# Designing a minibinder for a DUF4265 protein

The target is a DUF4265 domain-containing protein from *Paracidovorax avenae*.

Target sequence: MERSRVIFKLSQDDDGYPPFSREGIWAIRIAGDIWRVDNIPFFSSEVSNCDSISVSKGMNEALFFKSVVSRGGHSTIRIFFNEDSKIPEIRASLKNLGCSSEGTNIKRLIAVDVPPDVDMRRVEGYLNELKENDLIDVEHGLIQHSS

Starting binder sequence: MKKKKISKFKKEIIEIAEKKKKLALEVVKELLKNGKKFGLVYRIEEYEDEDGDIIIALYIYSPELDSPFPFEFKKSDPDKGELGFPPESR

The predicted pose of the binder on its target:
Amino acid sequence: MERSRVIFKLSQDDDGYPPFSREGIWAIRIAGDIWRVDNIPFFSSEVSNCDSISVSKGMNEALFFKSVVSRGGHSTIRIFFNEDSKIPEIRASLKNLGCSSEGTNIKRLIAVDVPPDVDMRRVEGYLNELKENDLIDVEHGLIQHSS
Amino acid sequence: MKKKKISKFKKEIIEIAEKKKKLALEVVKELLKNGKKFGLVYRIEEYEDEDGDIIIALYIYSPELDSPFPFEFKKSDPDKGELGFPPESR
């Protein structure tokens, strides 16, 4: 399977967040210019993990996001931690709920993948408990679960 | 939760990124003026975007926002560079 970086343009808000203009997201080639996202987006709201997309190819083999072909039904949640010490425990709890997560060199930020067969109400209930205890803040990426 | 903790955290990220961007702009300025590689630059990528513009990505060592967040700019307009978020930053 061919795996490559697809470049997504980012929109920055009035405060300049995120402070990045482009996000590279791993994808796996399905056929032709159709690729499946293979990474949890940290800043892009164009896609969530496992969405199928079309790409355009630059002359130096760079791949750029063109459009969504079909949705995979996964949702993306981003978690901002008030401190480092609880991150491993919380990531383990999310895994037990059926999610996966990815970290970055921005230590107190993680991105969470919520597969379509995972009950979002259980995930949100857990996260709301953490928010009420002042442990985290939450930002939604692309949410594809029904409520 | 009403505390705006997410806004404060985002501001911290923006401030750190701005420091790295300032360093990167000075490195680019010196590179263009002197034509020499600086010891802080440890990787350079070049690619063409879909509009035909040549993009240079400079990977610069910075204590405030550790690699691998490159400074990316159009070869034709280096003063307008921005930081990138590559998948290797995960």

Every structure here is computed, and every effect on binding is a prediction rather than a measurement.

## The C-terminal loop and first helix

K5Q+F85E is predicted to weaken binding. In the starting binder, F85 packs against target F20, E23, F42, F43 and T104 while its backbone hydrogen-bonds to R22 and G24, and binder K5 forms a salt bridge with target D134. The variant cannot be placed on the target with confidence. A charged glutamate probably suits that largely aromatic site poorly, though the missing lysine may also matter.

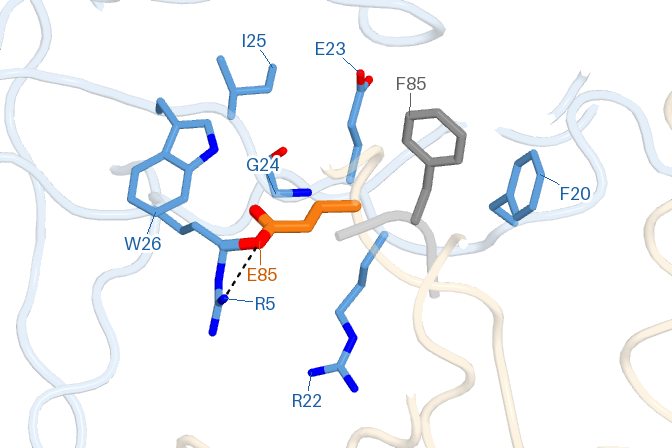
F85E near target F20, R22, E23 and G24, with the old side chain gray, the new one orange and target residues blue. The close-ups each come from a single predicted structure, whose polar contacts are dashed; the discussion ignores those that don't recur across predictions.

Our calculations indicate that K10R+E48V favors complex formation. Binder R10 keeps the lysine's contacts with target Y17 and E139 and adds a salt bridge to D13, plausibly because arginine's broad charged group can span neighboring carboxylates. V48 rests on target M59, as the glutamate did. Neither edit can take sole credit, and both enter the running best.

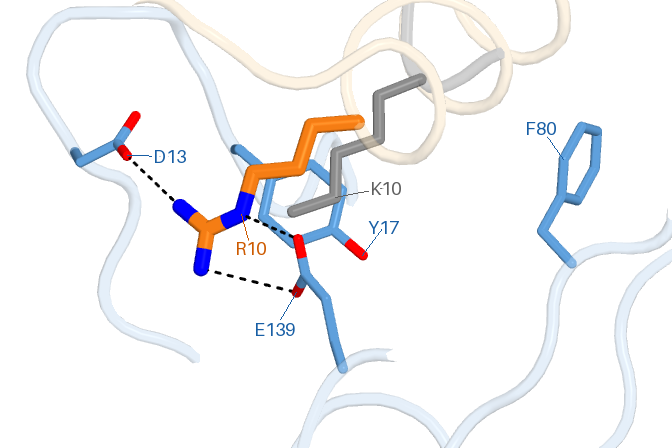
K10R with target D13, Y17, F80 and E139.

Against the running best, R10S+F85L likely loses on binding by a wide margin. Serine still touches target Y17 but gives up the salt bridges to D13 and E139. Leucine keeps target F20 and F43 but loses E23, F42 and the backbone bond to R22. Both smaller side chains seem to leave part of their sites unserved.

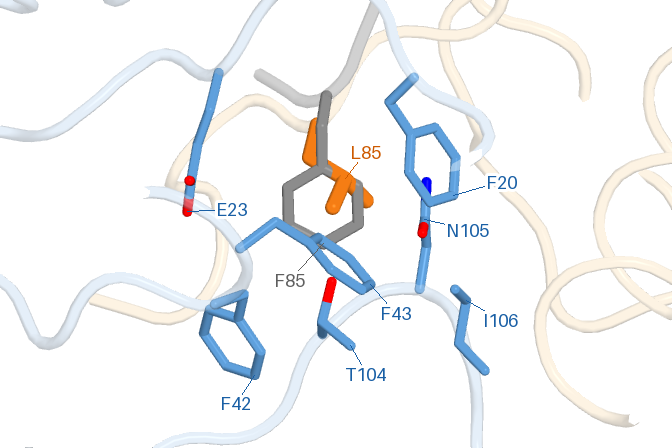
F85L with target F20, E23, F42 and F43.

## The binder's tail and nearby contacts

F69Y+E88D weakens predicted binding. Binder Y69 gains a hydrogen bond to target N105 but loses the phenylalanine's packing on I106. E88 only grazed target W26, whereas D88 bonds to it through the backbone. Binder R43 also ends up near target R5, a like charge. Lost packing and repulsion may outweigh the new hydrogen bonds.

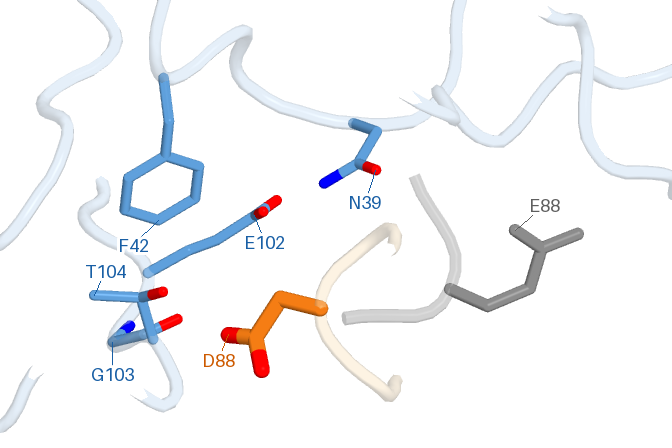
E88D near target N39, F42 and T104, with the old binder superposed on the new pose.

The calculations suggest that P87Q+R90Q disfavors the complex. Binder P87 lay against target R5, G24 and W26; the glutamine makes hydrogen bonds to these and to E23, N39 and I40. Position 90 moves from target N39 to E102, and binder F9 loses target R78 and I79. Extra hydrogen bonds need not pay, since polar groups must shed water to form them and replacing proline loosens the backbone.

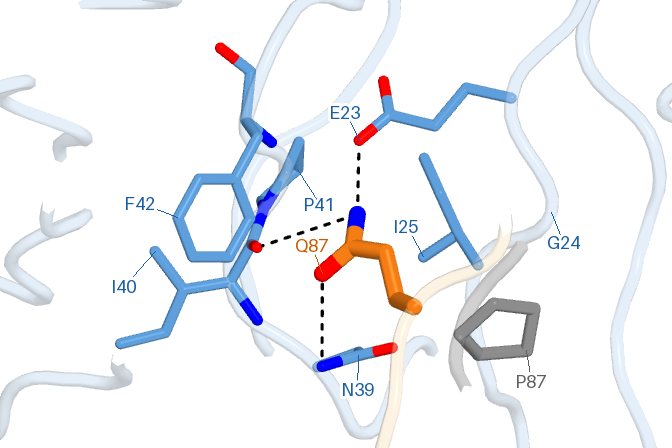
P87Q with target E23, G24, N39, I40 and F42.

F9M+L83F likely falls far behind the running best on binding. Binder M9 keeps target R78, F80, D137 and E139, but loses I79, L109 and a backbone bond to D137. F83 still packs on target F20 but lacks the leucine's backbone pairing with S21. With losses at both sites, this variant alone cannot say which matters more.

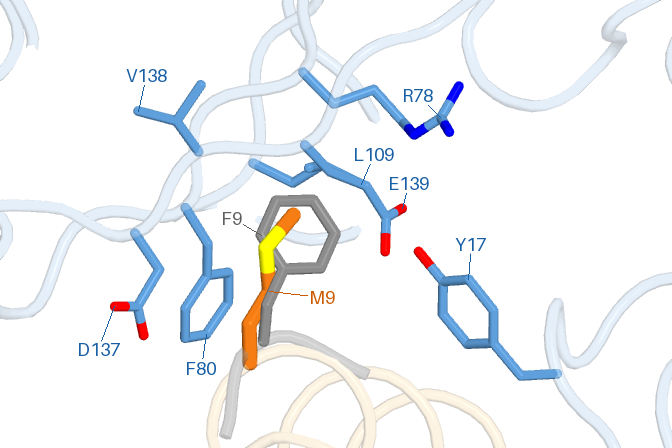
F9M with target R78, F80, L109, D137 and E139.

P87L+R90M is expected to weaken binding. Leucine leaves the proline's site at target R5, G24 and W26 for N105, and methionine finds no lasting partner where the arginine touched N39. Binder F69 also loses target F20 and N105. Polar and hydrophobic replacements have now both fared worse, suggesting that the tail benefits from proline's shape, arginine's charge or both.

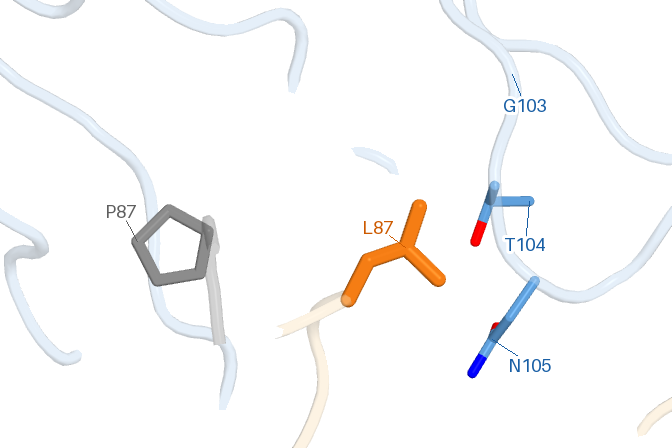
P87L near target G103, T104 and N105, with the old binder superposed on the new pose.

## The strands and their neighbors

By our calculations, D49H+E72D strongly disfavors the complex. Binder D49 formed a salt bridge with target R22, whereas histidine only brushes R5 and G24. The shorter D72 loses even the glutamate's faint contact with R22. The binder shifts, and its E45 now pairs with R22. Withdrawing negative charge from around this arginine may be what unsettles the pose.

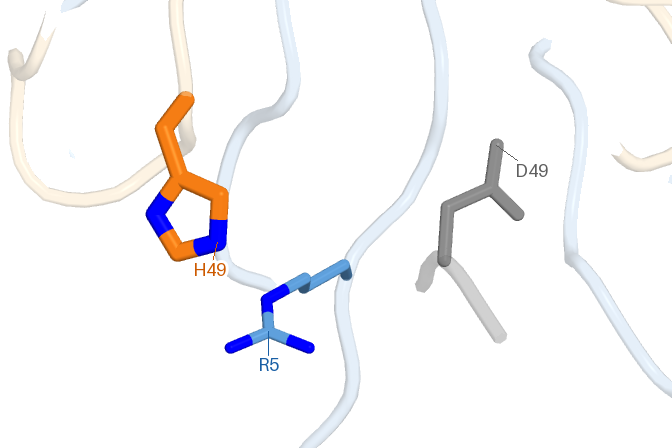
D49H near target R5, with the old binder superposed on the new pose.

V48E+E82K likely loses to the running best on binding. Position 48, back to its starting glutamate, still contacts target M59, and position 82 still contacts S21, so the direct contacts explain little. Elsewhere, binder F69 loses target F20 and binder R43 approaches target R5. Valine may suit the greasy M59 better, but the charge reversal at 82 could equally be responsible.

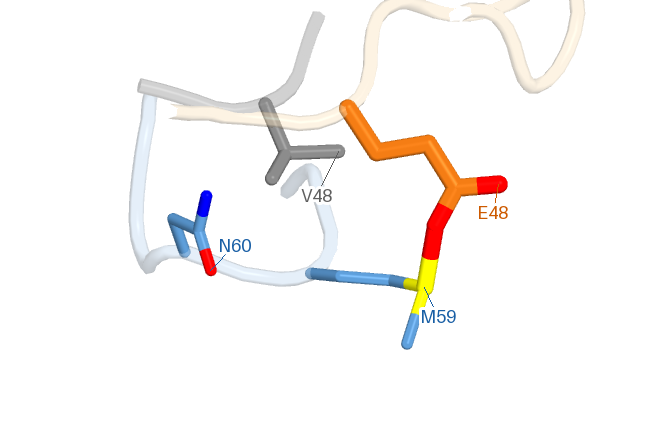
V48E with target M59 and N60.

## The helix face and the loop around position 85

I14V+L83F reduces predicted binding. The smaller V14 retains the isoleucine's contacts with target Y17 and P19. F83 again stays on target F20 while losing the backbone pairing with S21. That loss accompanies both L83F variants, which suggests that the bulkier ring disturbs the loop's fit.

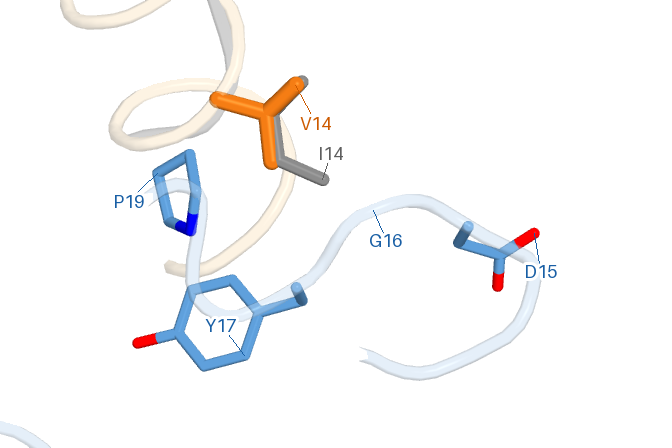
I14V with target G16, Y17 and P19.

Our calculations indicate that F9M+K20R favors the complex. Binder K20 had no stable partner, but arginine packs on target N105 and hydrogen-bonds to its side chain and backbone. M9 again gives up target I79 and L109, this time keeping the backbone bond to D137. The new attachment to N105 is a plausible source of the gain, though it is not tested alone. Methionine is evidently tolerated here, which casts more suspicion on L83F in their earlier pairing. Both edits join the running best.

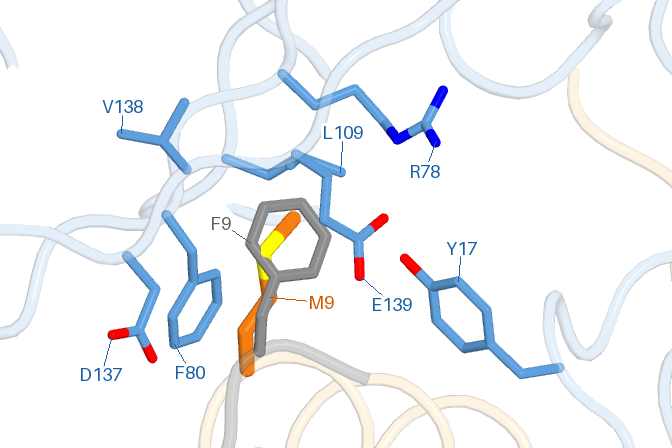
F9M with target R78, F80, D137 and E139.

Against this new running best, M1K+F85V likely loses heavily on binding. Binder position 1 has no lasting target contact before or after. V85 keeps the backbone bonds and most of the phenylalanine's neighbors but loses target T104, and binder R90 loses its hold on target D38. Valine can touch much the same residues while probably filling far less of the space between them.

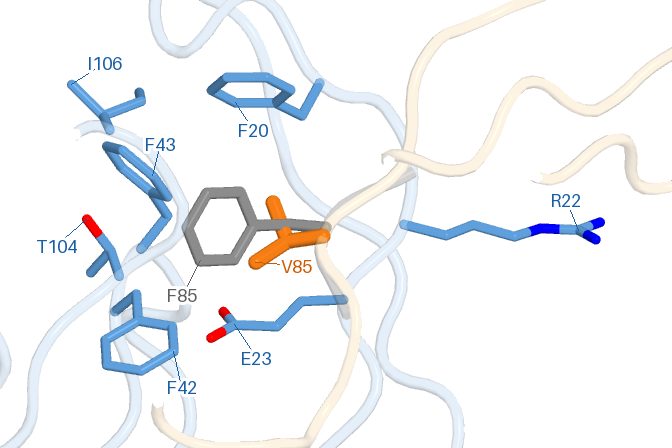
F85V with target F20, E23, F42, F43 and T104.

E50H+F85E sharply weakens predicted binding. E85 holds none of the phenylalanine's contacts. Binder E50 had a salt bridge to target K9 and packed on F64; in the shifted pose, histidine lies by R5, G24, I25 and W26 instead. Binder Y47 also leaves target I7 and A62. Both F85E variants upset the pose, consistent with the site rejecting a charge, although each carries another edit.

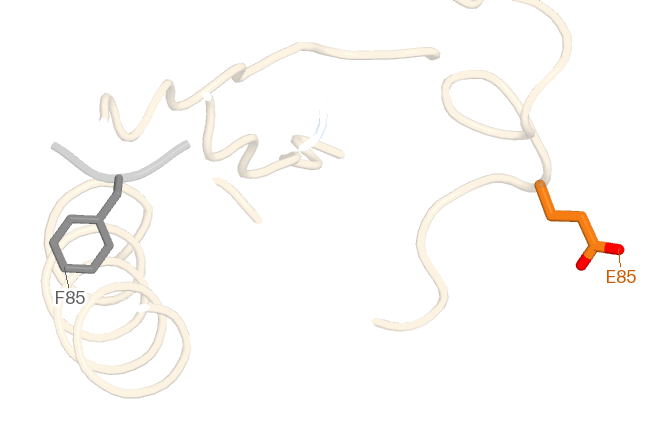
F85E with the old binder superposed on the new pose, where no target residue is close enough to draw.

The calculations suggest that I14L+F85V strongly disfavors the complex. Binder L14 packs on target Y17 and P19 as isoleucine did. V85 again loses target T104, and binder R90 again parts from target D38. The same losses with a different partner edit point toward the valine.

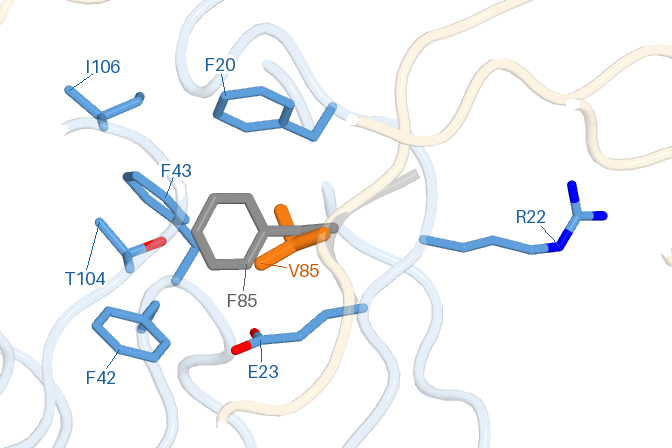
F85V with target F20, F42, F43 and T104.

I6L+F85V likely trails the running best on binding by a long way. Binder position 6 stays against target D15, while V85 loses target F42 as well as T104. Every F85V variant has fared much worse beside an edit that changes little locally, so the missing ring is the likeliest cause.

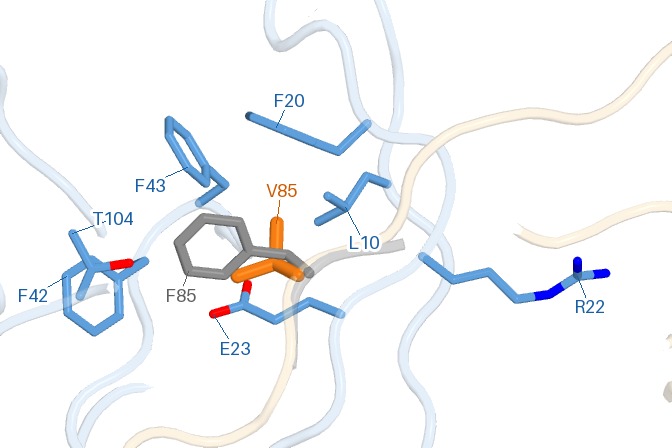
F85V with target F20, E23, F42 and T104.

K3R+G84V has essentially no effect on predicted binding. Binder R3 loses the lysine's salt bridge to target D15. V84 packs on target R22, which glycine only grazed, while binder E72 loses its salt bridge to that arginine. The changes may offset each other or simply matter little, and neither edit is kept.

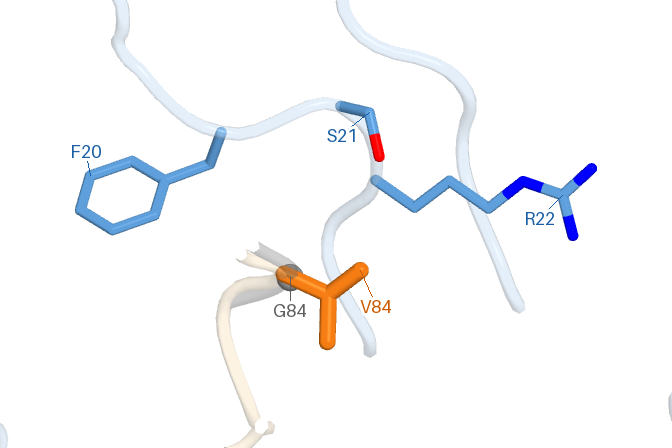
G84V with target F20, S21 and R22.

## What this target wants from a binder

The best design carries F9M+K10R+K20R+E48V. It is predicted to bind far better than the starting binder, with a confidently modeled interface.

Final binder sequence: MKKKKISKMRKEIIEIAEKRKKLALEVVKELLKNGKKFGLVYRIEEYVDEDGDIIIALYIYSPELDSPFPFEFKKSDPDKGELGFPPESR

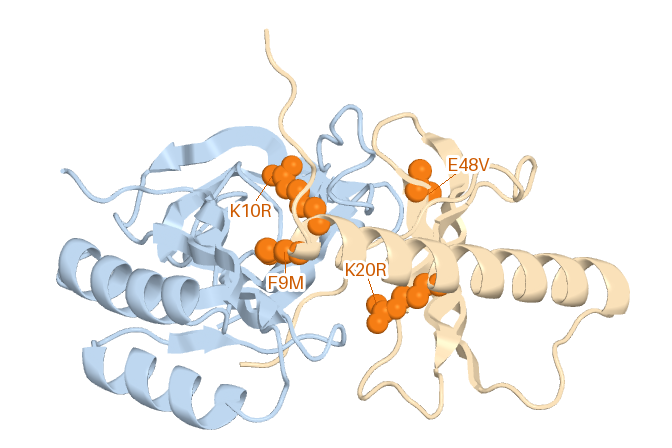
The final complex, with the target pale blue, the binder pale orange and side chains that differ from the start as orange spheres.

Most clearly, the predictions favor phenylalanine at binder position 85, set among target F20, F42, F43 and T104, with its backbone paired to R22 and G24. Variants with leucine, valine or glutamate there all do worse. Nearby, they favor L83, which keeps the backbone pairing with target S21, and a tail that retains P87 and R90.

Along the helix, the modeled interface uses hydrophobic side chains at binder positions 9, 13 and 14 to cover target F80, Y17 and P19. The predictions favor arginine at 10, facing target D13 and E139, and at 20, facing N105, though each arrived with another edit.

On the strands and adjoining loop, they favor keeping the binder's acidic residues near target R5, K9 and R22, with Y47 against target I7, A62 and F64. Support for valine at 48 is less certain.

The predictions argue against shrinking or charging position 85, enlarging 83, stripping acidic groups from around the target's basic residues, and trading established packing for extra hydrogen bonds.